# Tuning a minibinder against a bacterial CENP-V/GFA domain

The target was a bacterial CENP-V/GFA domain-containing protein, possibly just one domain of it.

Target sequence: MSGPHVEASCHCGAVRFTLDAAPEVVTDCNCSICRRYGVLWAYYSPTQVHFDPAPPETDTYGWGRRGILFHRCKTCGCMTHWSSVDPKRDRMGVNARMLEPQVLAAARVRLLDGASAD

Starting binder, a 92-residue helical minibinder: NRLLKILGVSVEQAKDYDYVLNNISEIKERLEKFILAVYASDLSQEAKFALDQAYYYMKDHVEKIAKGRATERMVTFIQRQLVEILEVLARQ

The site on the target combined strand residues Y43, Y44, R110 and L112, a charged loop from D86 to R91, and a short helical stretch around S116 and A117. All structures and shifts in binding described here were computed, and none was measured. Each variant was compared with the parent sequence, meaning the best design up to that point. Changes always refer to the binder.

## Helix 4 aromatics and their neighbours

After F49H/Y56T, the binder was predicted to bind far more loosely. Binder F49 had rested against target Y43, R91 and R110, while binder Y56 hydrogen-bonded to target D86 and lay against R89. The variant could not be placed reliably, so its contacts were unknown.

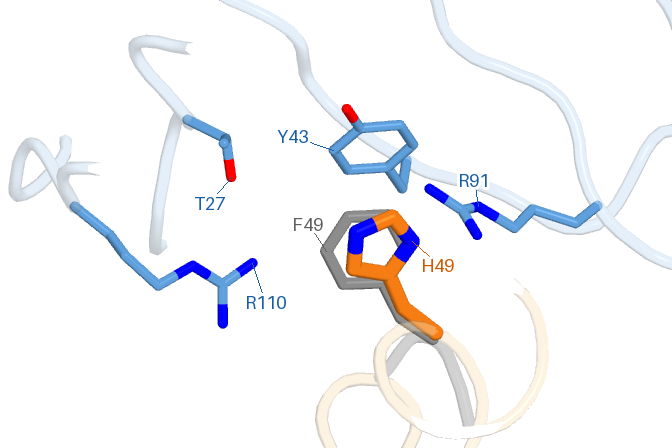
F49H laid onto the parent's pose, with the old side chain gray, the new one orange, and target T27, Y43, R91 and R110 blue. Here and below, any dashes link polar atoms that lie close in one sampled model; the text counts only contacts that most of the models share.

Y56D/F77M hurt predicted binding badly, and no trustworthy pose emerged. The changes removed binder Y56 from the target's charged loop and binder F77, on helix 5, from target A117. An aspartate near target D86 may also have been repelled.

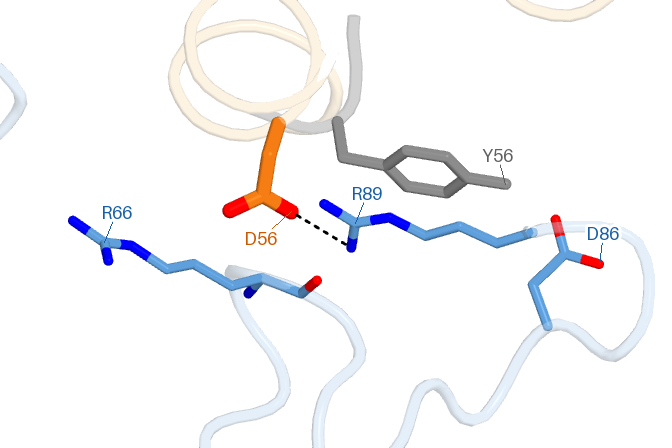
Y56D with target R66, D86 and R89.

Adding Y56H/R73F was expected to make binding much weaker. Binder R73 had only grazed target D118, whereas binder Y56 had a hydrogen bond that a shorter histidine might not reproduce. The pose was uncertain, and neither change could be singled out.

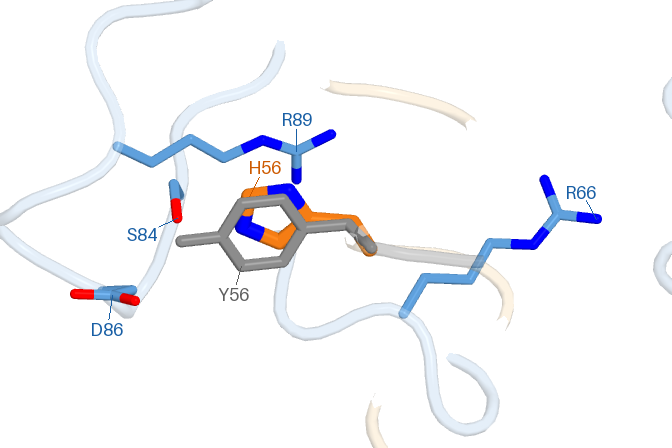
Y56H laid onto the parent's pose, with target R66, S84, D86 and R89.

With Y56E/R80S applied, predicted binding was greatly reduced, again without a dependable pose. Binder R80 had made only glancing contact with target S116. Glutamate at binder position 56, like aspartate, plausibly suffered from having target D86 nearby.

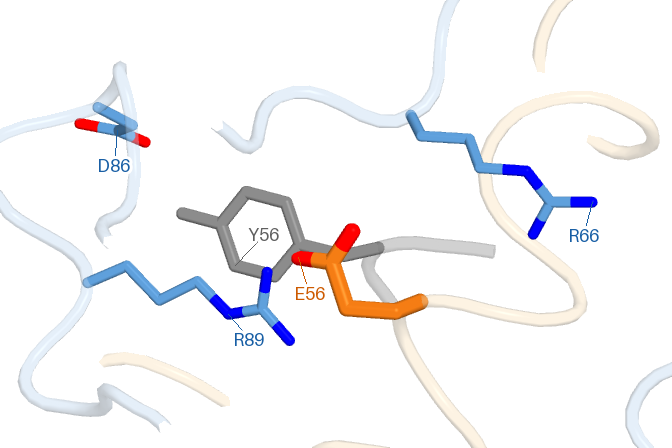
Y56E with target R66, D86 and R89.

For H61D/F77L, predicted affinity came out about level. Binder L77 gave up the contact with target A117 and just brushed R65. Binder H61 had no steady partner, but D61 formed a salt bridge with target R65, to which binder Y57 added a backbone hydrogen bond. Gains and losses may have cancelled, and the parent sequence stayed.

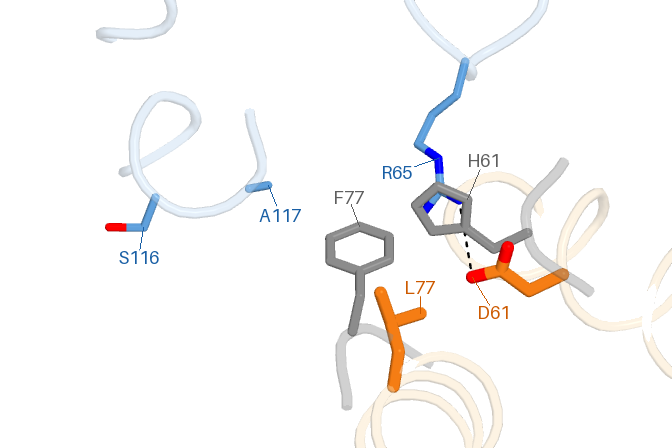
F77L and H61D with target R65, S116 and A117.

After F49N/Y56N, modelled binding was much as before. Binder N49 kept only target Y43, and binder N56 kept target R89 without the hydrogen bond to D86. Binder Q53 traded contact with target L112 for a hydrogen bond to Y43. The pair was not kept, but it suggested that neither ring was indispensable. The contacts did not explain why it fared so much better than F49H/Y56T.

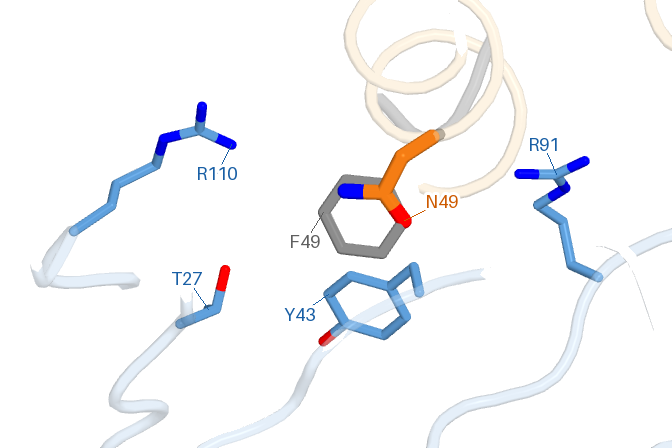
F49N with target T27, Y43, R91 and R110.

## Helices 3 and 4 at the target's charged loop

Q45N/D60V helped predicted binding and became the parent sequence. Binder Q45 had lacked a steady partner, whereas N45 hydrogen-bonded to target Q48 and R91. Binder V60 lost the aspartate's faint contact with target R65, and binder Y39 gained contact with target R91. The shorter amide probably suited the spacing better, though its effect was not isolated.

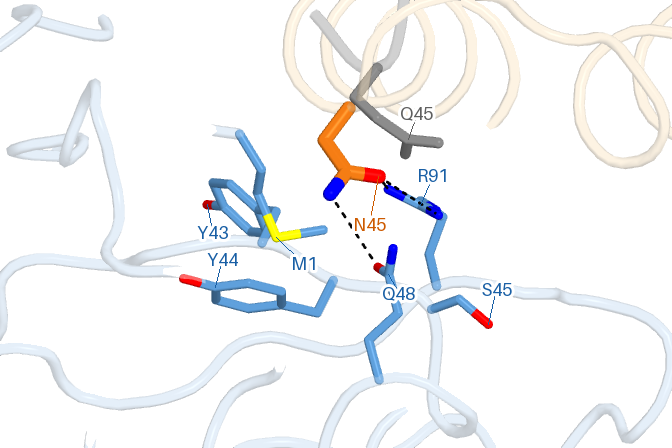
Q45N with target Y43, Y44, S45, Q48 and R91.

Adding F49M/D52E was expected to weaken binding. Binder M49 still touched target Y43 and R110, and binder E52 kept the salt bridge to target R89 and the contact with R91. The unchanged partners left the loss unexplained, although the more flexible side chains may have cost more to hold in place.

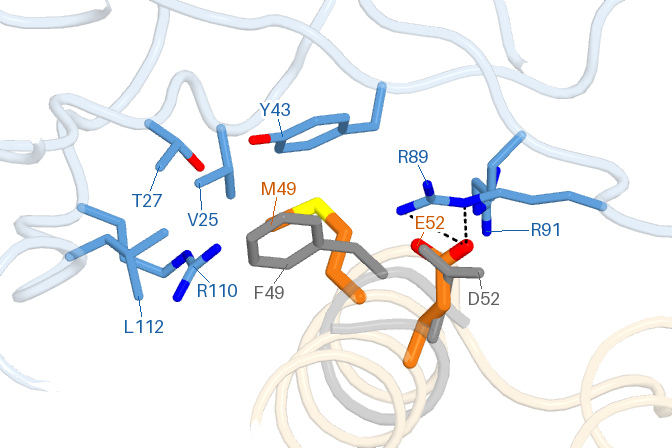
F49M and D52E with target Y43, R89, R91 and R110.

With Y39D/F77N applied, modelled binding dropped sharply. Binder Y39, on helix 3, had lain across target R89, D90 and R91. Its replacement formed a salt bridge with R89 and a hydrogen bond to the backbone of D90, but lost R91. Binder N77 had no steady contact where the ring had met target A117. The pose shifted, bringing binder I35 and L36 against the loop and taking binder Y56 off target R89. The new contacts apparently did not repay the lost packing.

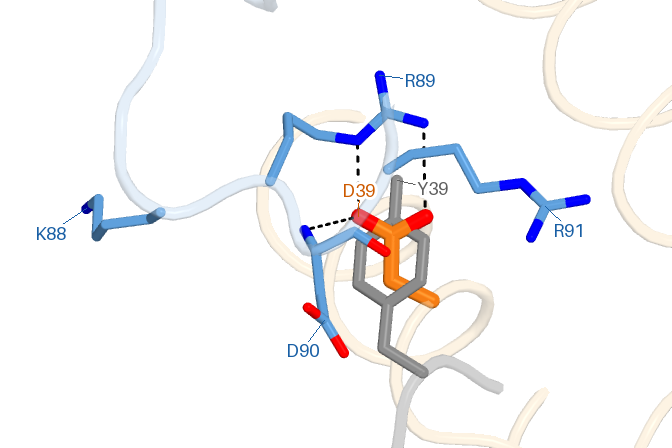
Y39D with target K88, R89, D90 and R91.

For D52W/Y57W, predicted affinity fell steeply, with no reliable placement. Binder D52 had paired with target R89 and lain against R91, while binder Y57 touched target A117. Tryptophan could not supply that salt bridge, and two bulky rings may have crowded the interface.

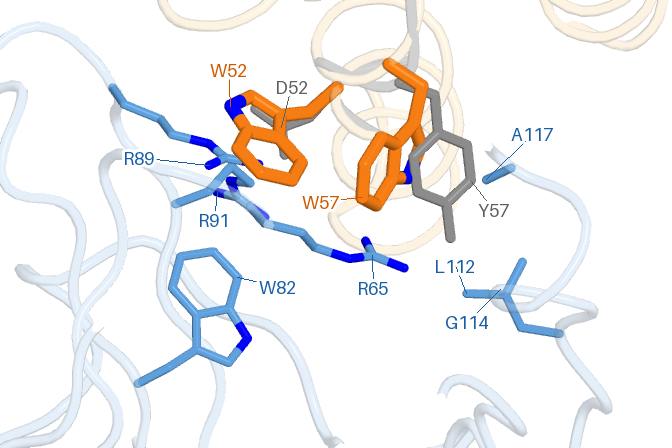
D52W and Y57W laid onto the parent's pose, with target R89, R91, L112 and A117.

After N45E/Y56A, the binder was expected to hold far more loosely, and its pose was unresolved. The changes removed the amide that bonded to target Q48 and R91, along with the tyrosine that bonded to target D86. Losing both may have been too much.

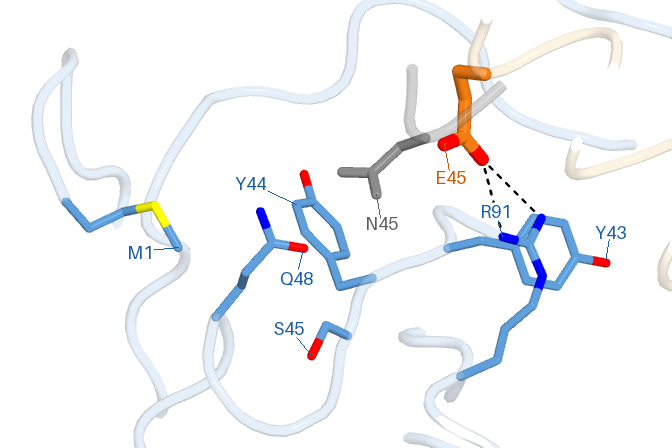
N45E with target Y43, Y44, Q48 and R91.

D52K/F77D severely hurt computed binding and left no credible pose. Lysine put a positive charge where binder D52 had faced target R89 and R91, probably turning attraction into repulsion. Aspartate was also an unlikely substitute for the ring against nonpolar target A117.

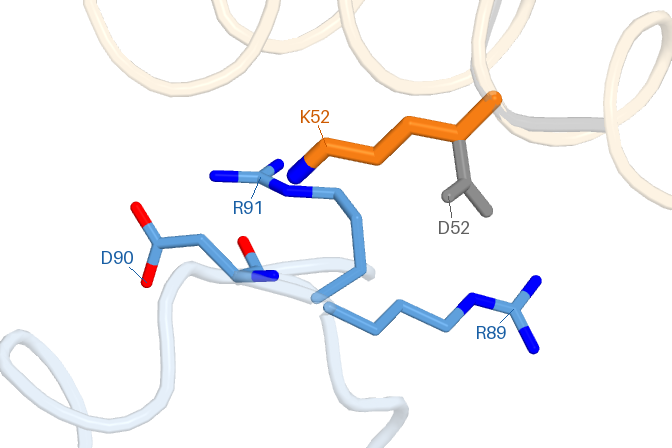
D52K laid onto the parent's pose, with target R89, D90 and R91.

Adding D52W/Y57F was predicted to make binding much weaker, and the contacts could not be assigned. This time the binder ring beside target A117 lost only its hydroxyl. That cast suspicion on the tryptophan replacing the salt bridge to target R89, though D52W was never tried alone.

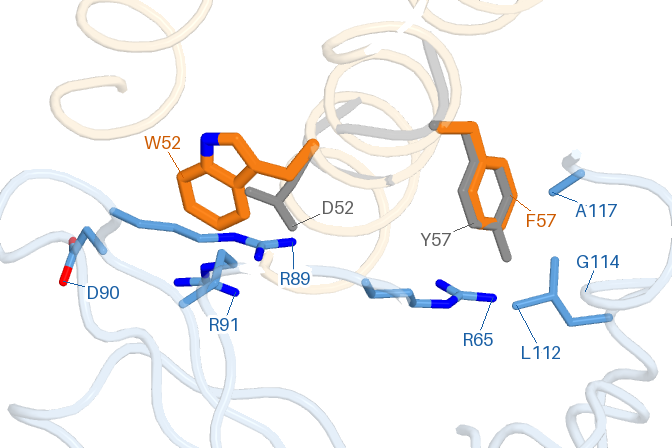
D52W and Y57F laid onto the parent's pose, with target R89, R91, L112 and A117.

With Y39H/F77I applied, modelled binding was greatly reduced and the placement was uncertain. Histidine offered less surface to target R89, D90 and R91, and branched isoleucine may not have reached target A117 as phenylalanine had.

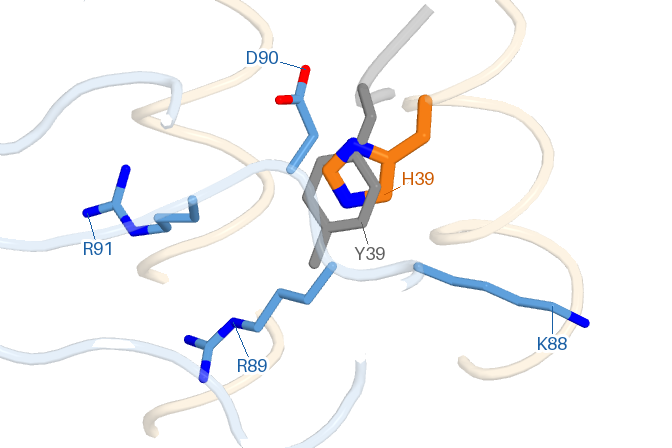
Y39H with target K88, R89, D90 and R91.

## The target's strands and their flanks

For Q53D/Y57L, predicted affinity rose greatly, giving a new parent sequence. Binder Q53 had only skimmed target L112, but D53 formed salt bridges with target R91 and R110. Binder L57 kept the contact with target A117. As the pose shifted, binder D52 gained a salt bridge to target R91, binder F49 exchanged target R110 for Y44 and R91, and binder N45 lost its bond to R91. An acid between two arginines was a plausible source of the gain, though the smaller leucine may also have helped the helix settle.

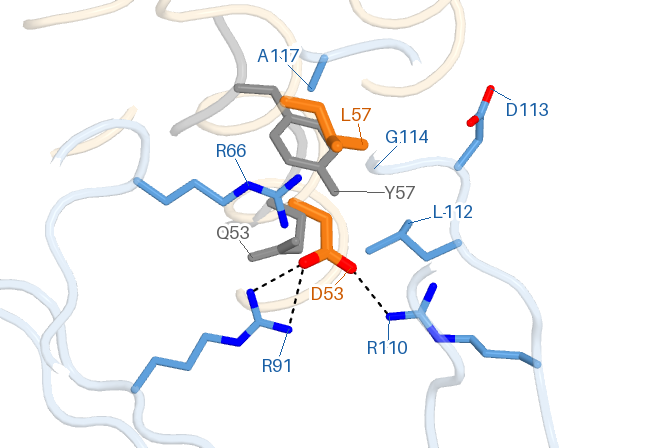
Y57L and Q53D with target R91, R110, L112, G114 and A117.

After N45T/F77T, the binder was predicted to bind about as before, and the pair was not kept. Binder T45 lost the hydrogen bond to target Q48, binder T77 kept target S116 but not A117, and binder H61 left target D118. Perhaps in compensation, binder L57 reached target G114 and binder R73 bonded to the backbone of target A115.

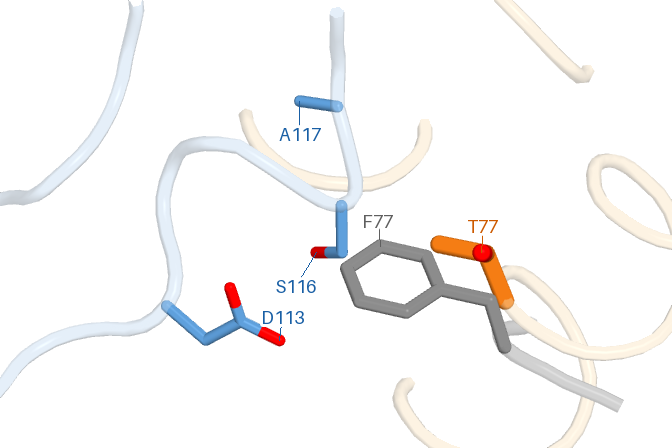
F77T with target D113, S116 and A117.

F49G/V60D helped predicted binding and became the parent sequence. Binder F49 had pressed against target Y43, Y44 and R91, whereas glycine only grazed Y43 and R91. Binder V60 had touched target R65, but the restored aspartate had no steady partner. Binder N45 regained its bond to target R91, and binder E46 met target V25 while nearing the like-charged E24. Binder D52 and D53 both lost their salt bridges to R91, and binder L57 left target A117. These mixed contacts did not clearly explain the gain, although removing the ring may have let this end of helix 4 sit closer.

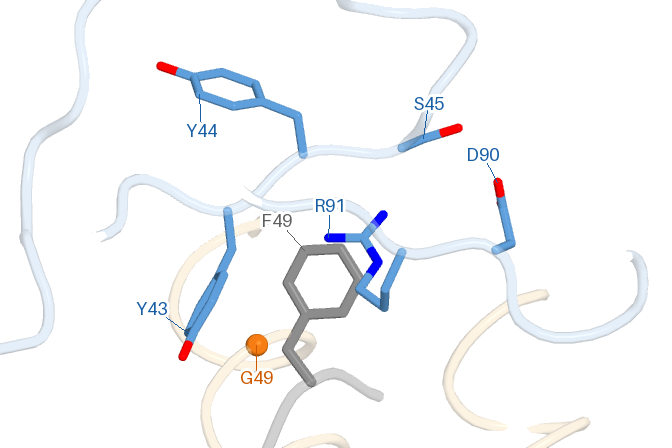
F49G with target Y43, Y44, S45, D90 and R91.

Adding N45Q/L57Y, which restored two starting residues, was expected to weaken binding greatly. Binder Q45 kept the bond to target R91 but lost Q48 and Y44. Binder Y57 lay against target R66 and A117, whereas leucine had met L112 and G114. New links from binder E46, D53 and Y56 to target R110, R66 and D86, respectively, did not rescue it, nor did relief of like-charge pairings. The shorter side chains probably fitted this pose better.

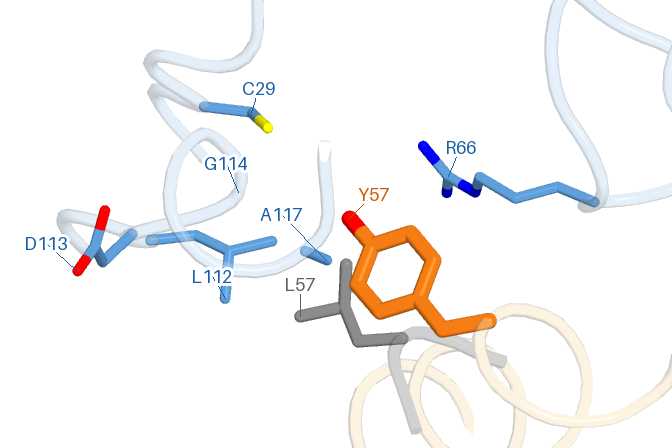
L57Y with target R66, L112, G114 and A117.

With Y39R/Y56Q applied, predicted binding was reduced. Binder Y39 had spanned target K88 through R91, and binder Y56 had touched target R66 and R89. Each replacement kept only R89, while binder K48 and D52 came off target R91. Lost ring packing and an arginine beside a basic loop were both plausible causes.

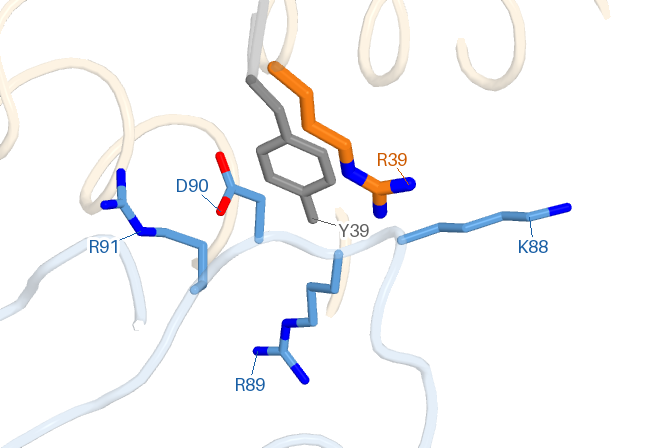
Y39R with target K88, R89, D90 and R91.

## The interface as a whole

The best design carried Q45N/F49G/Q53D/Y57L and was predicted to bind far better than the start.

Final binder: NRLLKILGVSVEQAKDYDYVLNNISEIKERLEKFILAVYASDLSNEAKGALDDAYYLMKDHVEKIAKGRATERMVTFIQRQLVEILEVLARQ

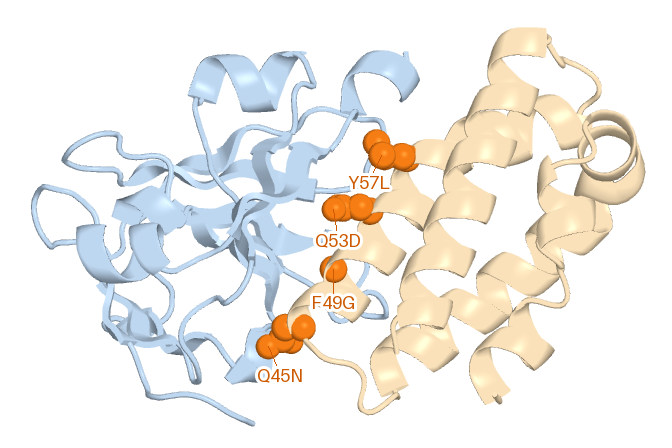
The final complex, with the target pale blue, the binder pale orange and side chains differing from the start as orange spheres.

The predictions favored short acids at binder positions 52 and 53, facing target R89 and R110, and tyrosines at 39 and 56 lying against the target's charged loop. They also favored compact side chains along helix 4: asparagine at 45 for target Q48 and R91, glycine at 49 beside target Y43, and leucine at 57 against target L112 and G114. Binder F77 covered target S116 and A117, though leucine and threonine were each tolerated in one pairing.

The predictions disfavored bulk or positive charge at binder position 52, acids at 56, replacing Y39, and restoring the larger residues at 45 and 57 together. Since every variant carried two changes, these single-position preferences remained inferences.